# Nanobody design review: the SCP domain-containing protein of Panagrellus redivivus

Target sequence: MADFNLEDFRAKMLKDINEIRVIHSAEPLAFDPEINSSAQAWAEKLAAAGKLLHRTDAKYGENLAFTTYIQGFDPVKLWYSEEPKANYTQLGQNANCFHFTQLVWKKSKHIGIGVAKSPNKAGWFIVADFDPPGNVLGTFAANVSPKTT

Starting nanobody, numbered sequentially along the chain: QVQLQESGGGLVQAGGSLRLSCAASGGTFDDYTMGWFRQAPGKEREFVAASGRYLGLAYYADSVRGRFTISRDNAKNTVYLEMNSLKPEDTAVYYCAAKNLLVLGLRKEDKYAFWGQGTQVTVSS

All structures and outcomes here were predicted by computation, and none was confirmed by experiment.

## 1. L102M+L104I+R107L

Introducing L102M+L104I+R107L sharply lowered predicted binding relative to the parent, here the starting nanobody. In the parent's CDR3, Leu102 lay against target Asn18 and Pro28, Leu104 covered target Val22 and Ser25, and Arg107 hydrogen-bonded to the backbone of target Thr149. The mutant could not be placed reliably, and no single mutation could be blamed.

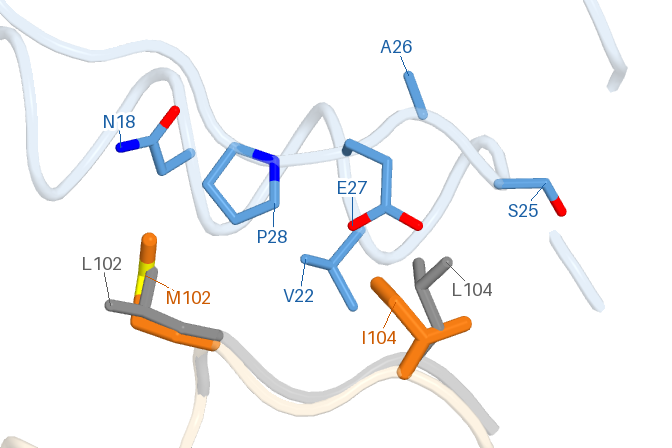
L104I and L102M overlaid on the parent's pose near target Asn18, Val22 and Ser25 to Pro28, with old side chains gray, new ones orange and target residues blue. Throughout, dashed lines are the polar contacts of just the one model drawn; some don't hold up in repeat predictions, and the text doesn't count them.

## 2. L101P

With L101P in place, the binder was predicted to fall far short of the parent. CDR3 Leu101 had rested against Glu19 on a target helix. Proline offers less reach and restricts the backbone, either of which may have unsettled the loop.

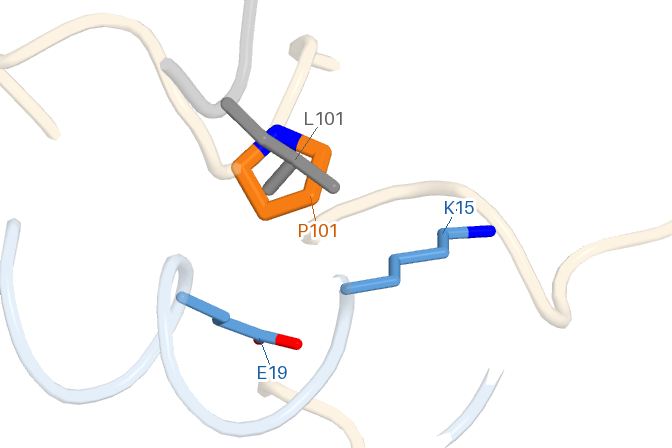
L101P beside target Lys15 and Glu19.

## 3. L101Q

According to the prediction, L101Q made the binder much worse at holding the target. Glutamine is near leucine in size and lacks proline's constraint, which suggested that nonpolar packing against target Glu19 mattered in itself.

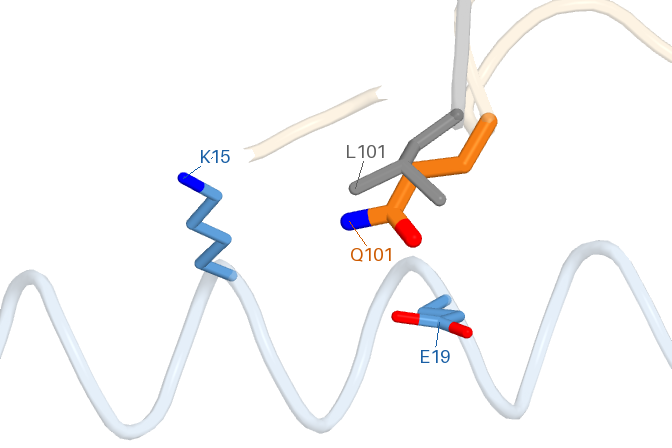
L101Q superimposed on the parent's pose, with target Lys15 and Glu19.

## 4. L101P+K108E+A113D

Modelled binding went down steeply with L101P+K108E+A113D. Neither Lys108 nor Ala113 in CDR3 had touched the target consistently. The proline had been damaging enough alone, and the added acidic residues did not rescue it.

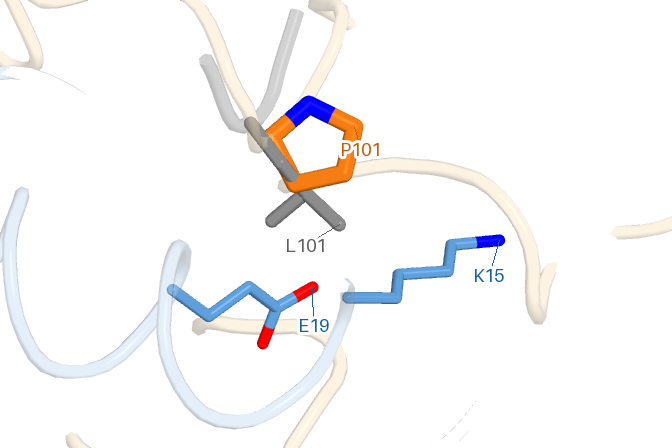
L101P with target Lys15 and Glu19.

## 5. Y54S+L101W+L104N

Under Y54S+L101W+L104N, predicted binding was far worse. CDR2 Tyr54 had nestled among target Asp16, Glu19, Ile20, Asp74 and Val76, with hydrogen bonds that included Asp74 and the Lys77 backbone. Serine probably could not fill that space, although replacing the CDR3 leucines may also have contributed.

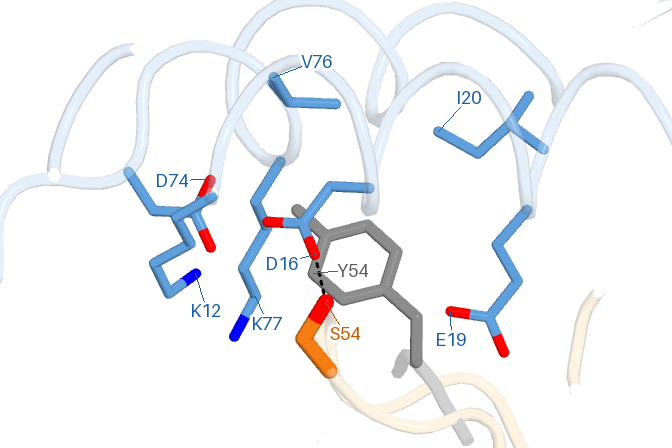
Y54S amid target Asp16, Glu19, Ile20, Asp74, Val76 and Lys77.

## 6. L55W+Y59N+R107Y

Introducing L55W+Y59N+R107Y greatly reduced computed binding. In CDR2, Leu55 had leaned on target Lys77 and Tyr80, and Tyr59 on target Ile23. Tryptophan's bulk, asparagine's polarity or removal of the arginine that bonded to target Thr149 could each have hurt, but no dependable pose emerged to distinguish them.

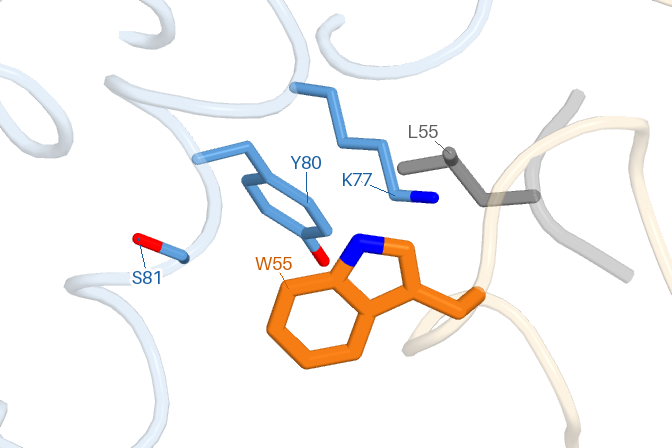
L55W near target Lys77, Tyr80 and Ser81.

## 7. Y54H+Y59L+R107W

With Y54H+Y59L+R107W in place, the modelled binder underperformed the parent. Its His54 touched and hydrogen-bonded to target Asp16 but gave up the rest of tyrosine's network. Binder Leu59 lay along target Lys147 to Thr149, and binder Trp107 against Thr149.

Elsewhere, binder Arg53 and Leu57 gained packing on target Glu19, Leu57 also reached target Ile20, and binder Leu55 left target Tyr80. The gains apparently did not offset the losses.

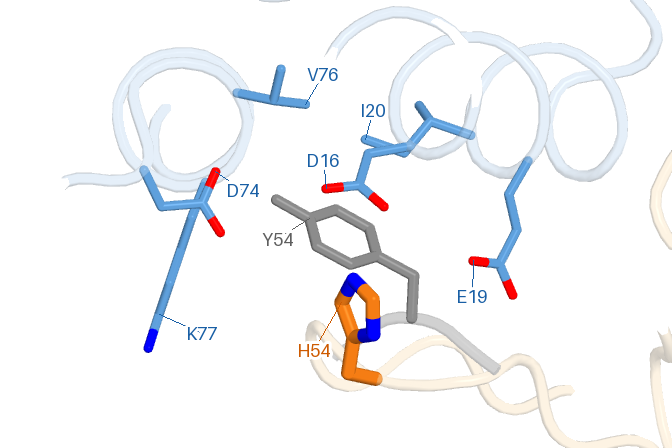
Y54H among target Asp16, Glu19, Ile20, Asp74, Val76 and Lys77.

## 8. L57Q

According to the prediction, L57Q left the binder with a far weaker hold. CDR2 Leu57 had sat against target Ile23, whose hydrocarbon side chain offers an amide no hydrogen-bonding partner. That mismatch was the likely cost.

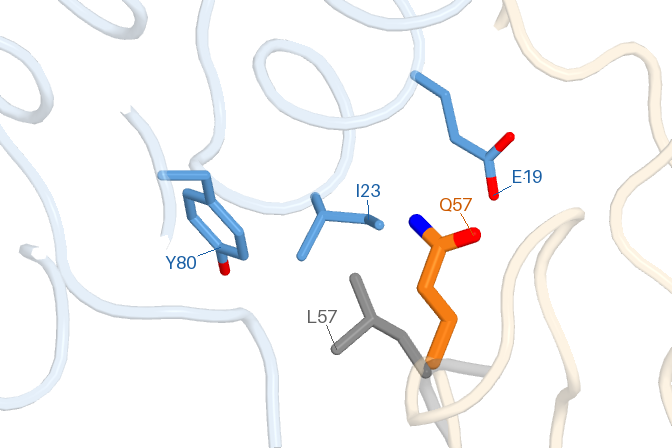
L57Q overlaid on the parent's pose, with target Glu19, Ile23 and Tyr80.

## 9. L55V

Expected binding dropped heavily with L55V. Valine is still hydrophobic, but it is shorter and branches nearer the backbone. The binder seemed to need leucine's reach or shape to meet target Lys77 and Tyr80.

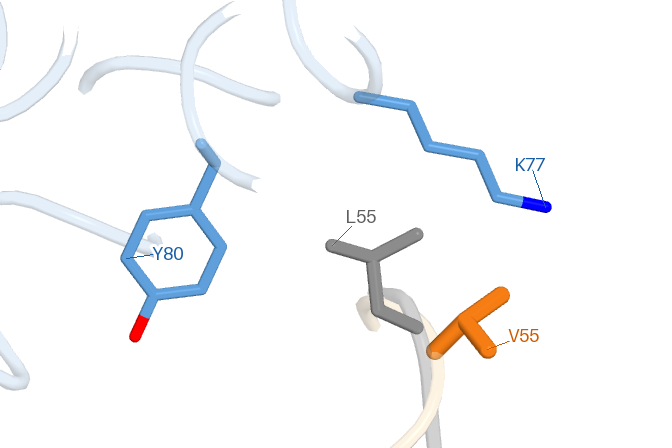
L55V beside target Lys77 and Tyr80.

## 10. L55E

Under L55E, computed binding was much poorer. Glutamate might have paired with target Lys77, yet no convincing complex formed. Leucine had probably been using the hydrocarbon stretch of that lysine, a surface ill suited to a carboxylate.

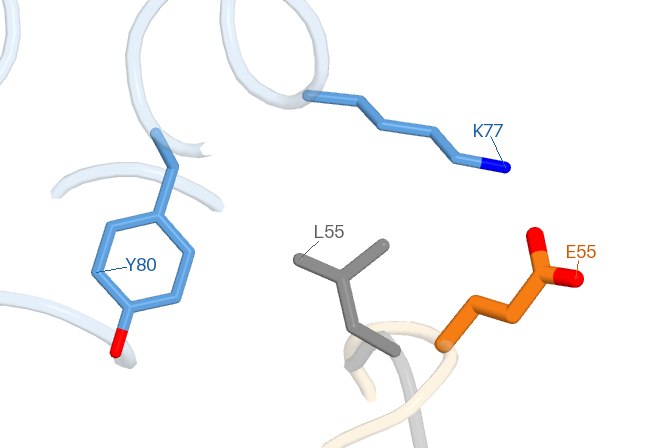
L55E beside target Lys77 and Tyr80.

## 11. R53E+L57Y+L101H

Introducing R53E+L57Y+L101H cut predicted binding severely. CDR2 Arg53 had formed salt bridges with target Asp16 and Glu19, despite lying close to the target's positive Lys15. Glutamate would likely repel both acids, though its effect could not be separated from the loss of binder Leu57 and Leu101.

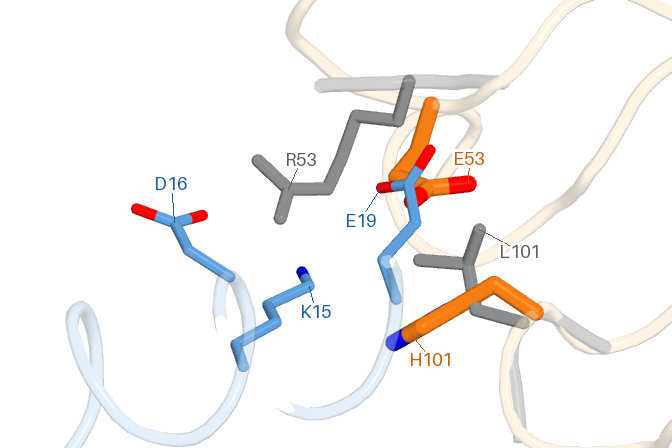
R53E and L101H superimposed on the parent's pose, with target Lys15, Asp16 and Glu19.

## 12. Y59M

With Y59M in place, the binder was predicted to outbind the parent. Where CDR2 Tyr59 had touched target Ile23, methionine met target Thr148, and CDR3 Leu106 gained contact with target Val22 and Ile23. The slimmer, flexible side chain may have let CDR3 settle onto this hydrophobic patch. This mutant became the parent.

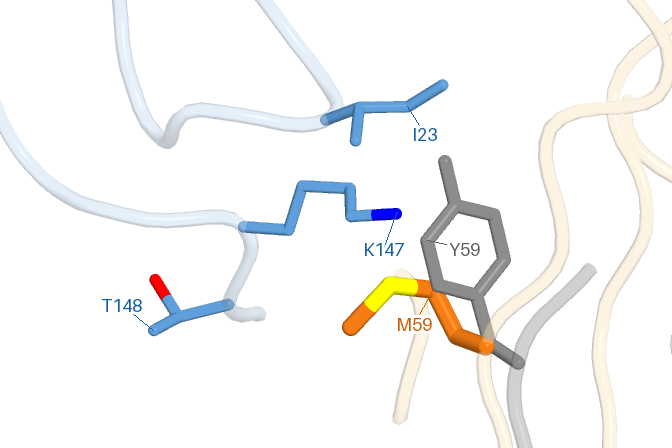
Y59M near target Ile23, Lys147 and Thr148.

## 13. Y54F+L55F+L106R

According to the prediction, Y54F+L55F+L106R made the binder hold far less well than the new parent. The mutations removed the binder's Tyr54 hydroxyl, enlarged the side chain facing target Lys77 and put a charge at the position covering target Val22 and Ile23. Any of these could have contributed.

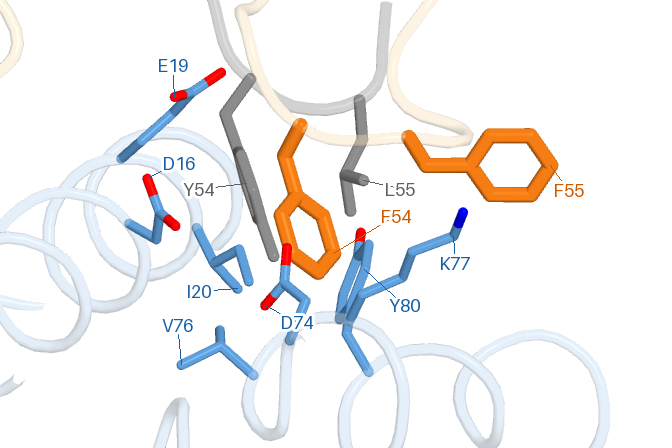
Y54F and L55F with target Asp16, Glu19, Ile20, Asp74, Val76, Lys77 and Tyr80.

## 14. G52R+L102N+L106P

Modelled binding fell sharply with G52R+L102N+L106P. CDR2 Gly52 had only grazed target Glu19, and there may have been no room for arginine. The CDR3 mutations also removed the leucines that covered target Asn18, Pro28, Val22 and Ile23, so the cause remained unresolved.

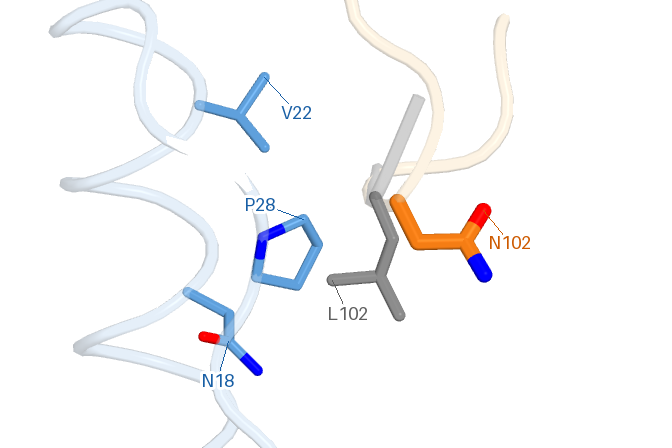
L102N overlaid on the parent's pose, with target Asn18, Val22 and Pro28.

## 15. R107K

Under R107K, predicted binding was essentially unaffected. Lysine rested against target Thr149 as arginine had in the parent, although binder Leu106 lost touch with target Val22. Either long, positive side chain seemed acceptable here, and the parent kept its arginine.

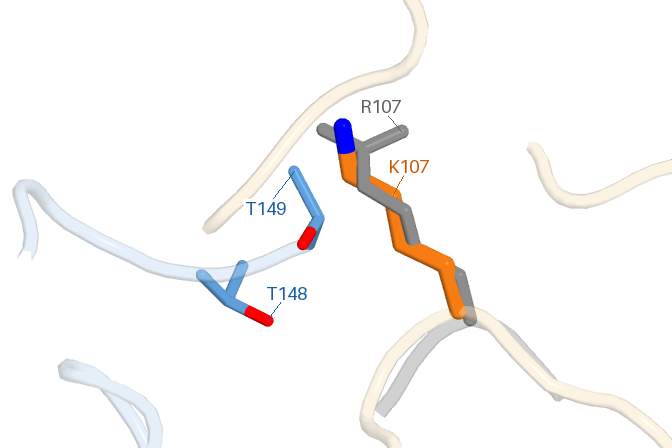
R107K beside target Thr148 and Thr149.

## 16. D31E

Introducing D31E lowered computed binding by a wide margin. CDR1 Asp31 had formed a salt bridge with target Lys15, whereas glutamate found no stable partner and the binder shifted. Binder Asp30 lost its backbone hydrogen bond to Lys15, while binder Tyr54 and Leu106 lost packing on target Asp74 and Ile23, respectively. With the charge unchanged, the extra length was the probable cause.

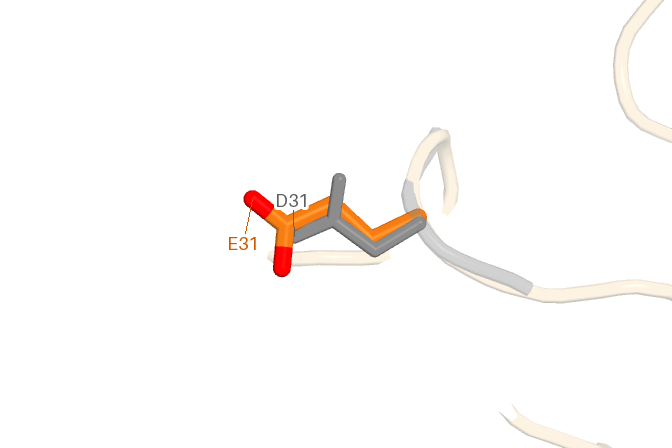
D31E with the parent overlaid on the mutant's pose and no target residue near enough to show.

## 17. L106I+E109S+D110E

With L106I+E109S+D110E in place, the binder surpassed the parent in the prediction. Its Ile106 covered target Val22 and Ile23 as leucine had, CDR3 positions 109 and 110 made no lasting target contact before or after, and binder Met59 left target Thr148. These contacts did not explain the gain, and no mutation could be credited individually. All three were carried into the new parent.

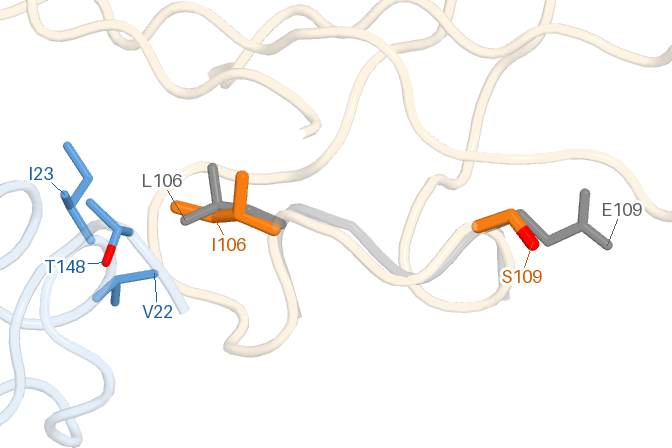
L106I and E109S with target Val22, Ile23 and Thr148.

## 18. I106R

According to the prediction, I106R made the binder much worse at holding the target. Target Val22 and Ile23 had suited isoleucine, but their side chains offer nothing to compensate a buried charge. This single mutation suggested that arginine had also contributed to the loss in mutant 13.

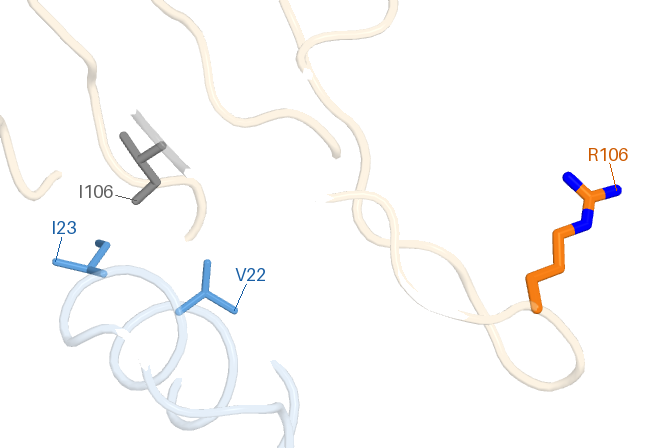
I106R superimposed on the parent's pose, with target Val22 and Ile23.

## The final design and what the target wants

The best design was mutant 17, which carried Y59M+L106I+E109S+D110E and was predicted to bind far better than the starting nanobody, with a confidently modelled interface.

Final sequence: QVQLQESGGGLVQAGGSLRLSCAASGGTFDDYTMGWFRQAPGKEREFVAASGRYLGLAMYADSVRGRFTISRDNAKNTVYLEMNSLKPEDTAVYYCAAKNLLVLGIRKSEKYAFWGQGTQVTVSS

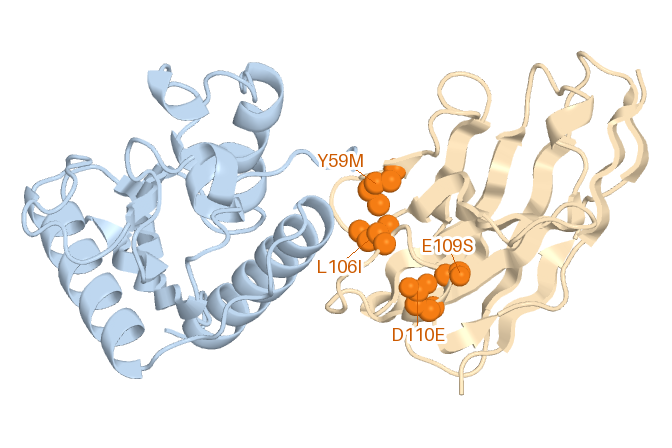
The whole final complex, with the target pale blue, the binder pale orange and side chains that differ from the start as orange spheres.

At the charged part of the target helix, the predictions favored binder Asp30 and Asp31 opposite Lys15, and binder Arg53 opposite Asp16 and Glu19. Binder Tyr54 linked that helix to target Asp74, Val76 and Lys77. Of these binder residues, only Asp31 was mutated alone, so the case for the others rested largely on their contacts.

Elsewhere the predictions favored medium-sized nonpolar side chains on the binder. In CDR2, these were Leu55 against target Lys77, Leu57 against target Ile23 and Tyr80, and Met59, which ended up against Ile23. In CDR3, Leu101 met target Glu19, Leu102 and Leu104 covered the target from Asn18 toward Pro28, and Ile106 lay on target Val22 and Ile23. Binder position 107, beside the target's tail, accepted arginine or lysine.

The clearest changes to avoid, by these predictions, were polar or charged residues at binder positions 55, 57, 101 and 106, and proline at 101. Even the conservative L55V and D31E fared badly, so the predictions favored preserving side-chain length as well as chemistry at those positions.